# Fitting a minibinder to a Xanthomonadales DNA breaking-rejoining protein

This site on a DNA breaking-rejoining protein from Xanthomonadales posed a problem of mixed chemistry. Built largely from loops, it set phenylalanines and a methionine among serines, threonines and charged side chains. A binder had to cover the greasy groups without stranding their polar neighbours away from water.

Target sequence: MAVLLAMAGTASAADPACKTNFKQEGKFMTGRSFTTFDTVPGVNVSTAYKRIYAEGTKSGLRVASSDEKAGVISFEQPNGGVDFTGAKATLPWNVVIEAQGKKDVKITVTKTTPGGFSTSTDFQITSMCAVIDAAR

Starting minibinder, 92 residues: SWIDRLIAMIRELVETEPEPFTVQVRFPLKGLSEKEREEVGEEIERLHRRIAKEFGKKEAEEQIKDALEYLAGNPELEALVFTFLFDPEKLR

A model of the two together, with the target as the first chain:
């Protein structure tokens, strides 16, 4: 109870839609999917695409495939360090940008992790929201 | 302990890696007795709790529960593998 009141009294008095829309599905040991979305006013699909593409590459994501007309970008999140067994893992990202009315877009971001892949919820929310925010 | 050595390695990586990285830990299960599988379960608990303590991860107890249920529900498993992602910018 007191923790919730403290959270309500901090800088996040009104969470952004991408945080409140965030959801995860699946189970830790068998694989999880993380999804969020938001509407970005005042941009078209082409503009949002270019902004997200630029932000993704600036942030270190690799473009695996993309189609500007379709409003689709697939990124791969590289993990450039080492693992304890010498194997590397990459995390796929899928971004879908859809026209919403005459002058807005809906942006949906999906990310998946394989079974046994431990990451923080805060990391997932922050990184996924940053991609949507790049379109603003 | 081997967990102490792992933690030390992760802390070195946090100081040297510019981007998020993963650490993968494998627990062999093939040919283990029921008692030995219980000992693996205890090591899984210690690993996850130690990483949560050292690096502030909030999800450890949920992940331990799911991992132990998975271990118990899959007696033919030959190994369990855990991959932990760390973000150096958040940990410096």
């Amino acid at each position: 109870m007191a923790v919730l009141l403290a959270m309500a009294g901090t800088a996040s008095a009104a969470d952004p839609a991408c945080k409140t829309n965030f959801k995860q599905e699946g189970k830790f040991m068998t694989g999880r999917s993380f999804t969020t979305f938001d509407t970005v006013p005042g941009v078209n699909v082409s503009t949002a695409y270019k902004r997200i593409y630029a932000e993704g590459t600036k942030s270190g994501l690799r473009v695996a495939s993309s189609d500007e007309k379709a409003g689709v970008i697939s990124f791969e999140q590289p993990n450039g360090g080492v693992d304890f067994t010498g194997a590397k893992a990459t995390l796929p990202w899928n971004v879908v940008i859809e026209a919403q009315g005459k002058k807005d877009v809906k942006i949906t971001v999906t990310k998946t992790t394989p079974g046994g892949f431990s990451t923080s919820t805060d990391f997932q929310i922050t990184s996924m929201c940053a991609v949507i925010d790049a379109a603003r | 302990s081997w967990i102490d050595r792992l933690i030390a390695m992760i802390r070195e990586l946090v100081e040297t890696e510019p981007e998020p990285f993963t650490v993968q830990v494998r627990f062999p299960l093939k040919g283990l007795s029921e008692k030995e599988r219980e000992e693996v379960g205890e090591e899984i608990e210690r690993l996850h709790r130690r990483i949560a303590k050292e690096f502030g991860k909030k999800e450890a107890e949920e992940q331990i529960k799911d991992a132990l249920e998975y271990l118990a529900g899959n007696p033919e498993l030959e190994a369990l593998v855990f991959t932990f992602l760390f973000d150096p910018e958040k940990l410096r």

Nothing was measured: the structures and effects on binding were a prediction model's presumably sensible guesses.

At the start, the binder's third helix lay against target Phe28 and Met29, while its second strand formed backbone hydrogen bonds with target Gly116 and Ser118. Each binder mutant was made from, and compared with, the best design so far, called the template.

## Mutant 1

Changing proline 20 to tyrosine and leucine 85 to isoleucine lowered computed binding. The loop tyrosine met target Phe123 as proline had. On the second strand, isoleucine kept leucine's contacts and added target Thr119. These contacts did not explain the decline.

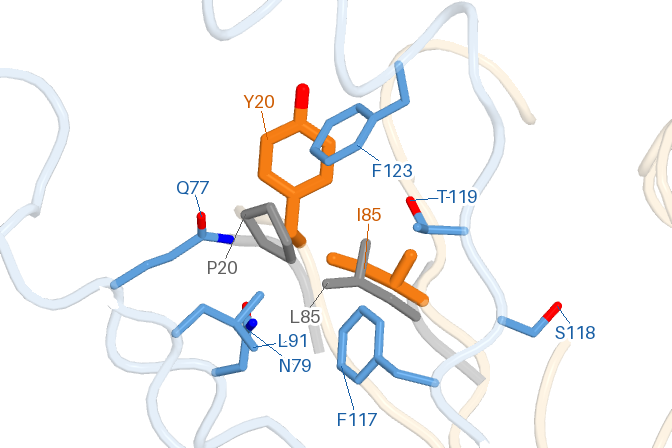
Leucine 85 to isoleucine and proline 20 to tyrosine, old side chains gray and new ones orange, with target residues including Phe117 and Phe123 in blue. Dashes in these pictures mark polar contacts in a single prediction; the text counts only contacts that most of the models share.

## Mutant 2

Leucine 6 to isoleucine, methionine 9 to valine and phenylalanine 82 to tyrosine had a strongly negative predicted effect. The two first-helix residues had rested on target Phe84, and the strand phenylalanine on target Phe28 and Met29. The mutant could not be placed reliably. Beta-branched residues may have weakened the helix, or the added hydroxyl may have suited the greasy patch poorly.

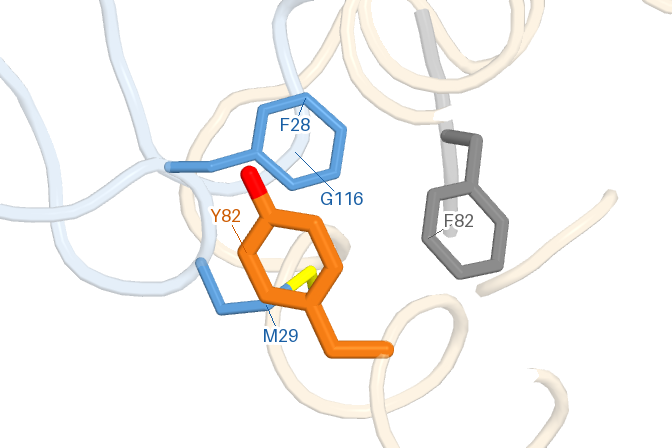
Phenylalanine 82 to tyrosine, overlaid on the template's pose, with target Phe28, Met29 and Gly116.

## Mutant 3

Computed binding went up with histidine 48 to phenylalanine and glutamine 63 to glutamate. From the second helix, binder Phe48 kept histidine's contact with target Phe28, offering it a less polar ring. On the third helix, binder Glu63 still touched that target ring and hydrogen-bonded to target Ser118, now also packing against the serine. Binder Lys57 gained a hydrogen bond to the same serine. Either change could have supplied the benefit, and both entered the template.

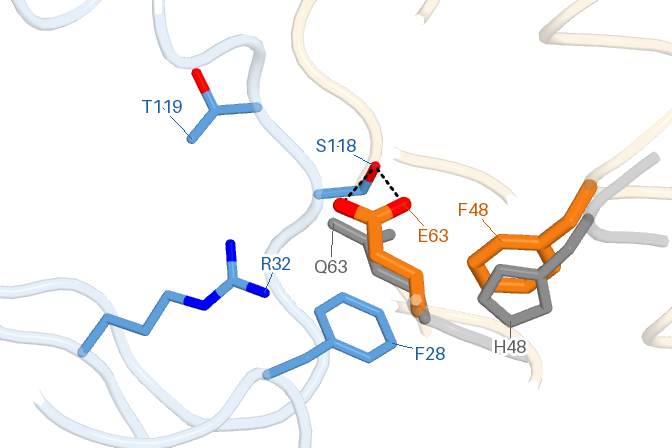
Glutamine 63 to glutamate and histidine 48 to phenylalanine, with target Phe28, Arg32 and Ser118.

## Mutant 4

Glutamine 24 to lysine, glutamate 63 to lysine and leucine 85 to phenylalanine sent computed binding sharply down. On the first strand, binder position 24 switched from target Val82 to Thr85, while Phe85 in the binder kept leucine's partners. Binder Lys63 still bonded to target Ser118, but plausibly put an unwelcome positive charge near target Arg32. Binder Pro20, Lys57 and Glu59 also lost contacts.

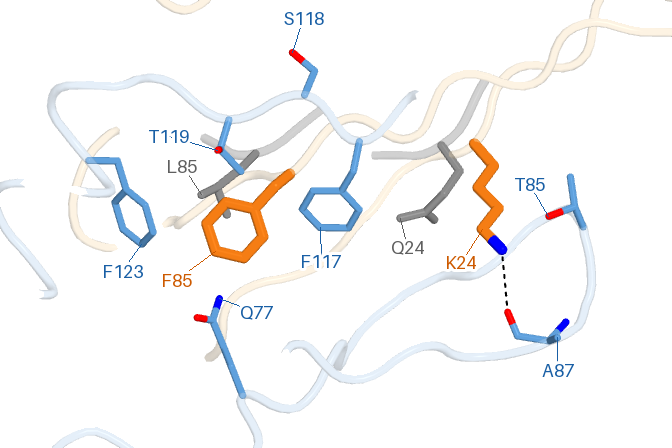
Leucine 85 to phenylalanine and glutamine 24 to lysine, with target Thr85, Phe117 and Phe123.

## Mutant 5

The predicted effect of glutamate 63 to alanine with phenylalanine 82 to methionine was strongly negative. Both original residues had touched target Phe28. No dependable complex emerged, but alanine could not have kept the side-chain hydrogen bond to target Ser118, and flexible methionine may have been a poor substitute for a flat ring.

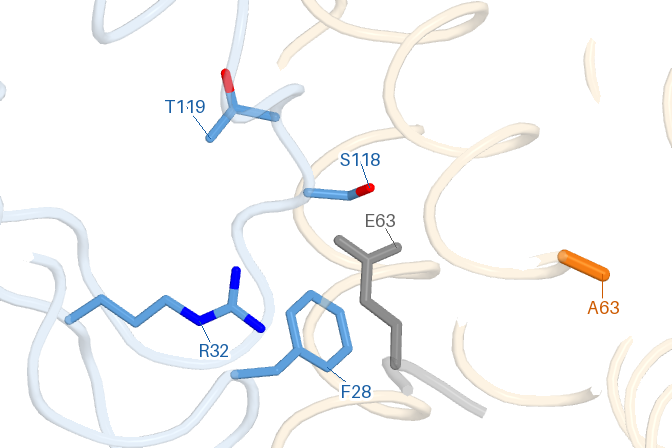
Glutamate 63 to alanine, superimposed on the template's pose, with target Phe28, Arg32 and Ser118.

## Mutant 6

With glutamate 63 to threonine and lysine 90 to tyrosine, computed binding fell steeply. Threonine still touched target Phe28 but lost the hydrogen bond to target Ser118, probably for lack of reach. In the binder's tail, tyrosine settled against target Phe123, which lysine had only grazed, without rescuing the mutant.

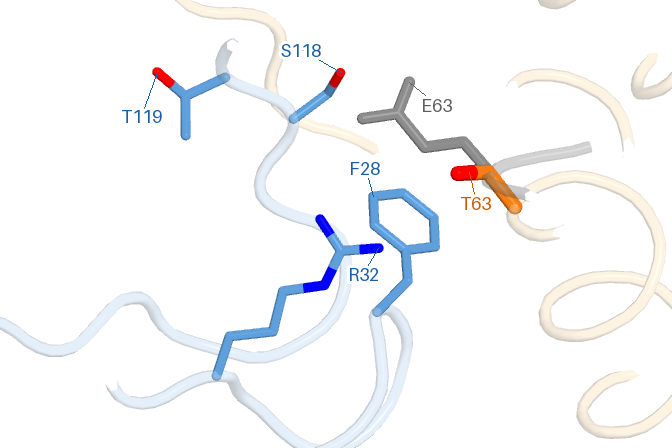
Glutamate 63 to threonine, with target Phe28, Arg32 and Ser118.

## Mutant 7

Glutamate 63 to tyrosine and aspartate 66 to glutamine lowered computed binding greatly. Tyrosine traded the hydrogen bond to target Ser118 for bonds to target Arg32 and the Thr119 backbone. One helical turn along, binder Asp66 had hydrogen-bonded to the backbone of target Phe28 and Met29, whereas glutamine merely touched the former. Losing that short carboxylate's hold on the loop was a likely cost.

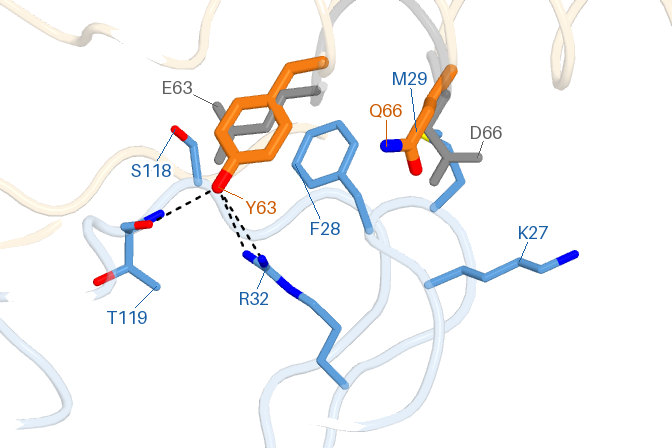
Glutamate 63 to tyrosine and aspartate 66 to glutamine, with target Phe28, Met29, Arg32 and Ser118.

## Mutant 8

Together, glutamate 63 to methionine, phenylalanine 82 to tyrosine and phenylalanine 84 to tyrosine had a large negative predicted effect. The original residues had between them covered target Phe28, Met29 and Ser118. The mutant's placement was uncertain, so the missing carboxylate and the new hydroxyls on the strand remained only suspects.

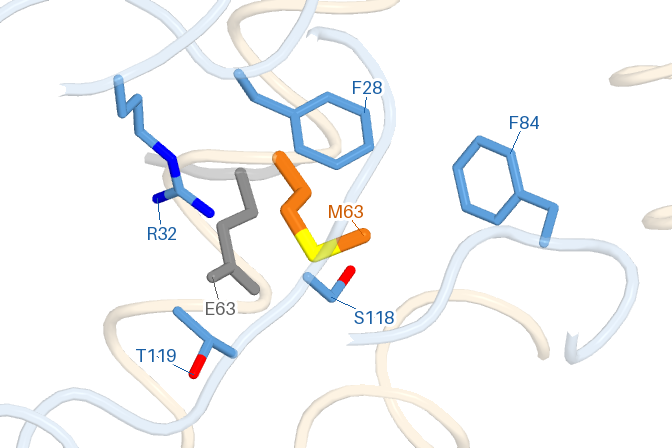
Glutamate 63 to methionine, with target Phe28, Arg32 and Ser118.

## Mutant 9

Computed binding went down after proline 20 to alanine and glutamate 63 to arginine. Alanine gave up proline's contact with target Phe123. Arginine bonded to the backbone of target Thr119 instead of to target Ser118, and sat close to target Arg32, where the like charges presumably repelled.

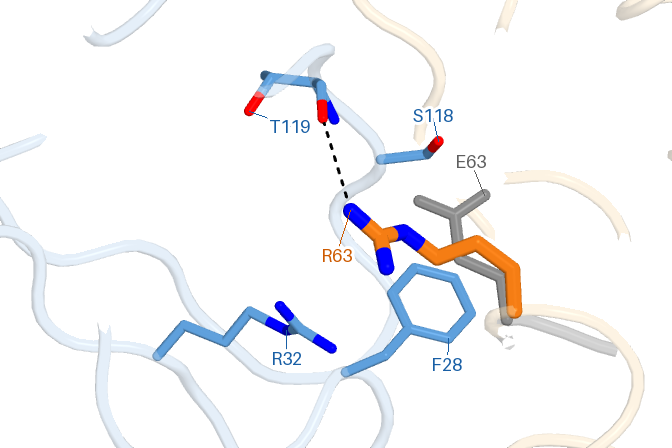
Glutamate 63 to arginine, with target Phe28, Arg32 and Thr119.

## Mutant 10

Lysine 57 to leucine, glutamate 61 to leucine and phenylalanine 84 to leucine had a positive predicted effect. Binder loop position 57 exchanged a hydrogen bond to target Ser118 for packing against target Ser120. On the third helix, position 61 had no lasting target contact before or after. Binder Leu84 only brushed target Ser118, where phenylalanine had packed, and binder Leu80 now reached target Phe84. Better packing within the binder was one possible explanation. All three changes were carried forward.

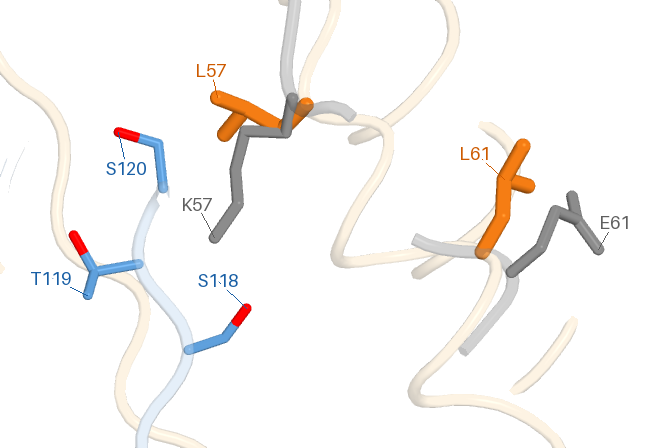
Lysine 57 to leucine and glutamate 61 to leucine, with target Ser118, Thr119 and Ser120.

## Mutant 11

Glutamine 24 to asparagine with leucine 80 to glutamate reduced computed binding. Asparagine met target Thr85, whereas glutamine had skimmed target Gly81 and Val82. Binder strand position 80 moved from target Phe84 to Met29, and binder Tyr70 also lost that phenylalanine. A carboxylate was probably a poor partner for these nonpolar side chains.

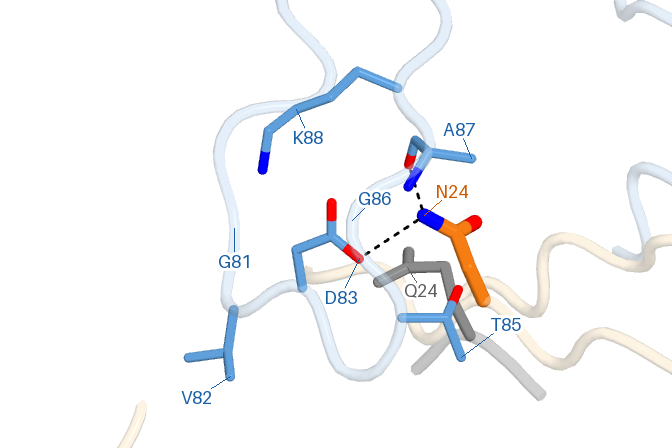
Glutamine 24 to asparagine, with target Gly81, Val82 and Thr85.

## Mutant 12

Glutamate 59 to serine, leucine 84 to isoleucine and leucine 85 to arginine drove computed binding far down. Binder Glu59, on the third helix, had hydrogen-bonded to target Thr121, and binder Leu85 had lain against target Phe117, Thr119 and Phe123. No trustworthy arrangement was found. Serine may have been too short, or arginine too polar for the aromatic patch, and isoleucine's share was unknown.

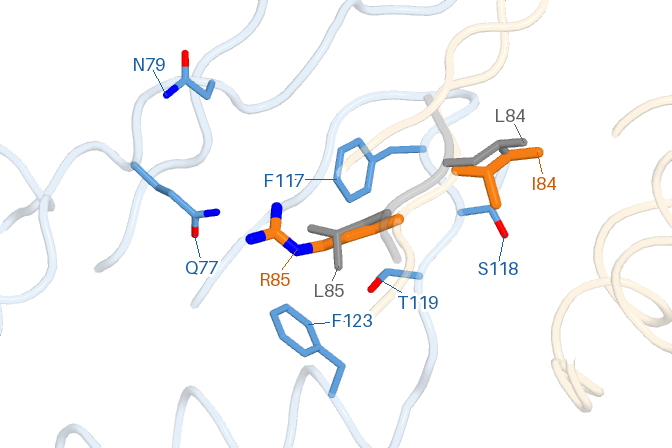
Leucine 85 to arginine and leucine 84 to isoleucine, with target Phe117, Ser118 and Phe123.

## Mutant 13

For glutamate 63 to histidine and alanine 67 to isoleucine, the predicted effect was strongly negative. In this template, binder Glu63 formed a salt bridge with target Arg32 as well as its bond to target Ser118; histidine kept neither. Isoleucine retained alanine's contacts with target Phe28 and Met29, but neighbouring binder Asp66 stopped packing against them, suggesting crowding.

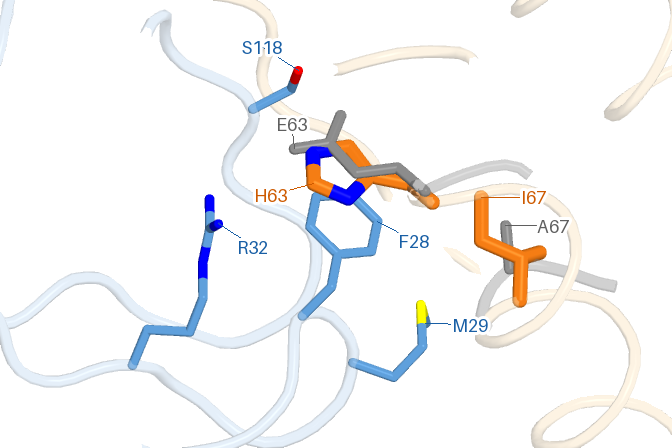
Glutamate 63 to histidine and alanine 67 to isoleucine, with target Phe28, Met29, Arg32 and Ser118.

## Mutant 14

Computed binding dropped heavily with phenylalanine 48 to tryptophan and glutamate 63 to valine. Tryptophan reached target Ser118 as well as Phe28, but nonpolar valine lost the salt bridge and hydrogen bond. Binder Glu59 paired with target Arg32 and abandoned target Thr121, perhaps drawn away by the unpartnered charge.

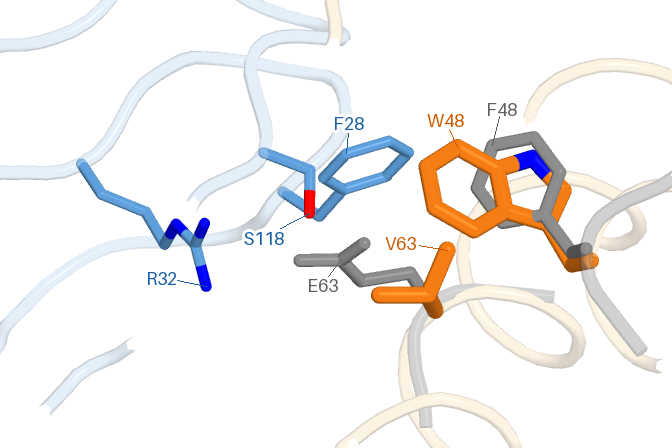
Glutamate 63 to valine and phenylalanine 48 to tryptophan, with target Phe28, Arg32 and Ser118.

## Mutant 15

Phenylalanine 48 to threonine and glutamate 63 to arginine produced a large fall in computed binding. Both old side chains had rested on target Phe28, and the mutant had no reliable position on the target. It may have suffered both from less cover for that ring and from repulsion by target Arg32.

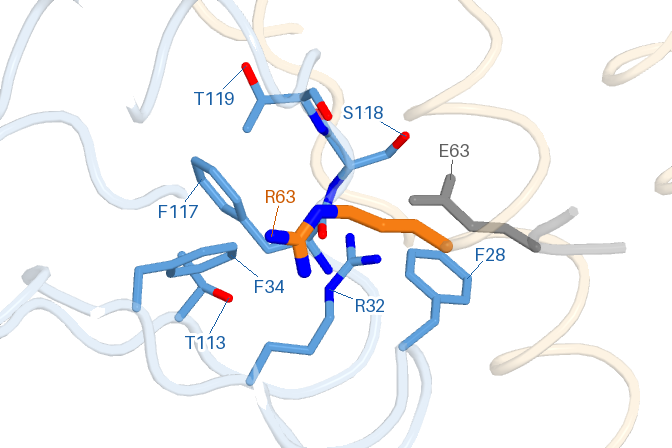
Glutamate 63 to arginine, laid over the template's pose, with target Phe28, Arg32 and Ser118.

## Mutant 16

The predicted effect was negative for phenylalanine 48 to tyrosine with threonine 83 to leucine. Tyrosine stayed on target Phe28 and added a hydrogen bond to target Ser118. Leucine preserved the strand pairing but lost threonine's bond to the backbone of target Val82. Binder Tyr70 and Leu80 also left target Phe84, and these losses may have outweighed the new bond.

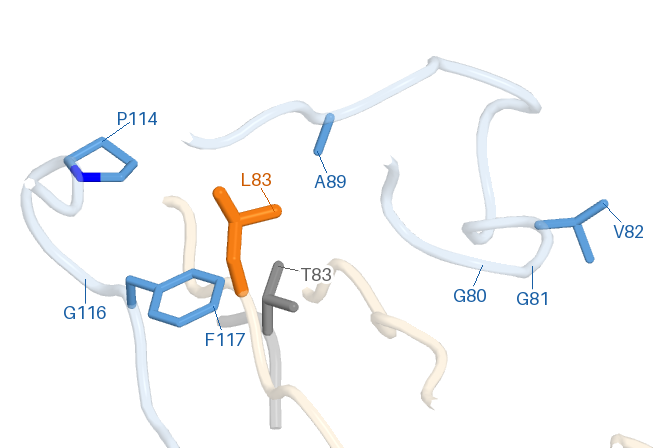
Threonine 83 to leucine, with target Val82, Gly116 and Phe117.

## Mutant 17

Serine 33 to asparagine and lysine 65 to proline raised computed binding. Neither position, in a loop and the third helix respectively, held a lasting target contact before or after. Elsewhere, binder Thr22 gained target Asn79 and binder Leu85 gained a backbone hydrogen bond to target Thr119, while other strand contacts lapsed. Proline usually disrupts helices, and the contacts gave no clear reason for the gain. Both changes joined the template.

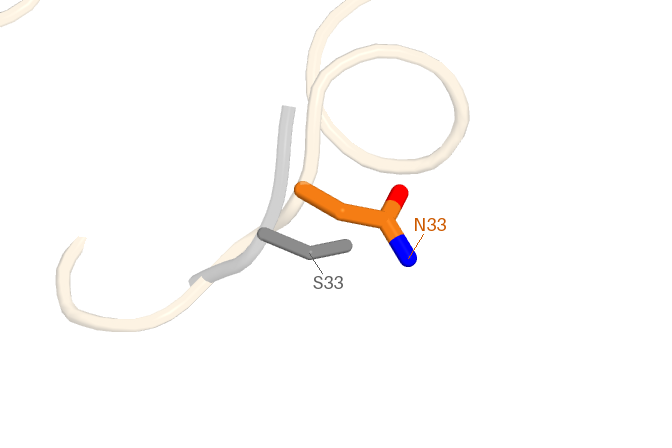
Serine 33 to asparagine, with no target residue near enough to draw.

## Mutant 18

Glutamate 42 to lysine and alanine 60 to valine left computed binding essentially unchanged. Binder position 42, on the second helix, made no stable target contact with either charge, and the third-helix valine only grazed target Ser118. Added packing by binder Leu57 against target Thr119 and Ser120 brought no evident benefit, and the template was kept.

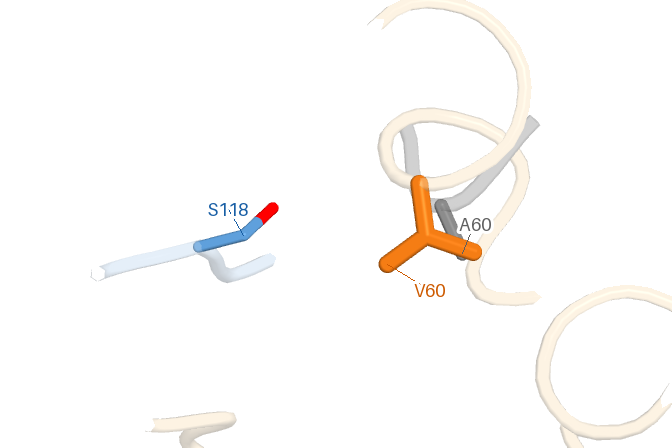
Alanine 60 to valine, with target Ser118.

## Mutant 19

With glutamate 63 to aspartate and valine 81 to leucine, computed binding declined. Aspartate kept the salt bridge to target Arg32 and the hydrogen bond to target Ser118, but no longer packed against that serine. Binder strand position 81 remained marginal, and binder Leu85 lost its backbone bond to target Thr119. Side-chain length may therefore have mattered alongside charge.

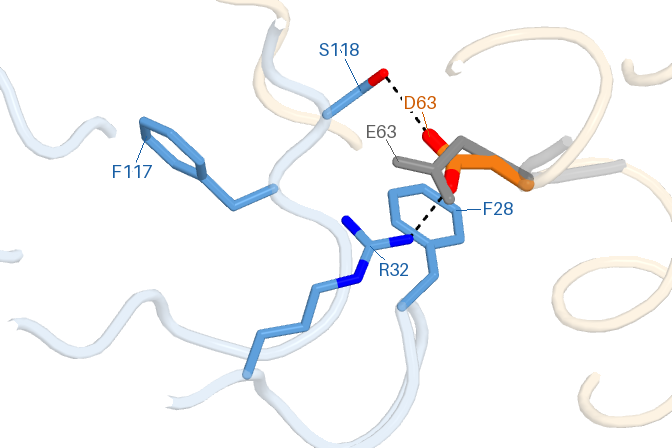
Glutamate 63 to aspartate, with target Phe28, Arg32 and Ser118.

## The resulting design

Mutant 17 was the best overall, with a confidently modelled interface and computed binding far above the start. It carried the changes from mutants 3, 10 and 17: binder Asn33, Phe48, Leu57, Leu61, Glu63, Pro65 and Leu84.

Final sequence: SWIDRLIAMIRELVETEPEPFTVQVRFPLKGLNEKEREEVGEEIERLFRRIAKEFGLKEALEEIPDALEYLAGNPELEALVFTLLFDPEKLR

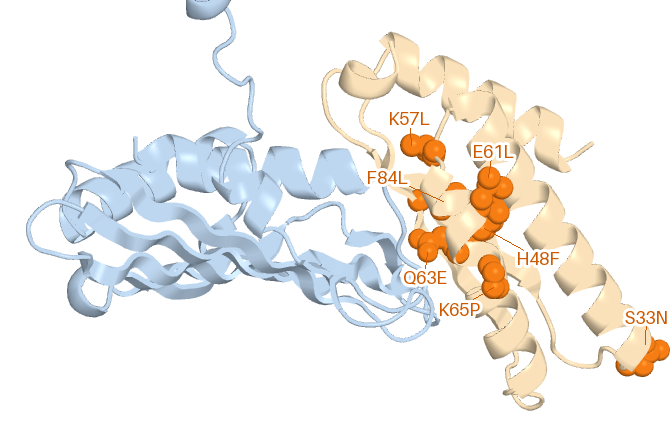
The whole final complex, target pale blue and binder pale orange, with side chains that differ from the start as orange spheres.

## What the predictions favored

Every mutant combined changes, so preferences at single positions were inferences. The most consistent was glutamate at binder position 63, which could lie against target Phe28 while reaching target Arg32 and Ser118. Every mutant that replaced it lost computed binding, even the one with aspartate.

Around target Phe28 and Met29, the predictions favored a largely nonpolar cover of binder Phe48, Phe82, Tyr70 and small Ala67, with binder Asp66 holding the loop's backbone. Binder Thr83 and Leu85 paired with the backbone of target Gly116 and Ser118, the leucine also covering target Phe117 and Phe123. Binder Pro20 added cover for the latter ring, and binder Glu59 supplied hydrogen bonds to target Thr121.

The predictions disfavored mutants with positive charge at binder position 63 or 85, a carboxylate at 80, extra bulk at 67, or a replacement for Phe48, Asp66 or Phe82. They favored nonpolar side chains on the target's rings, with carboxylates of suitable length for the polar groups beside them.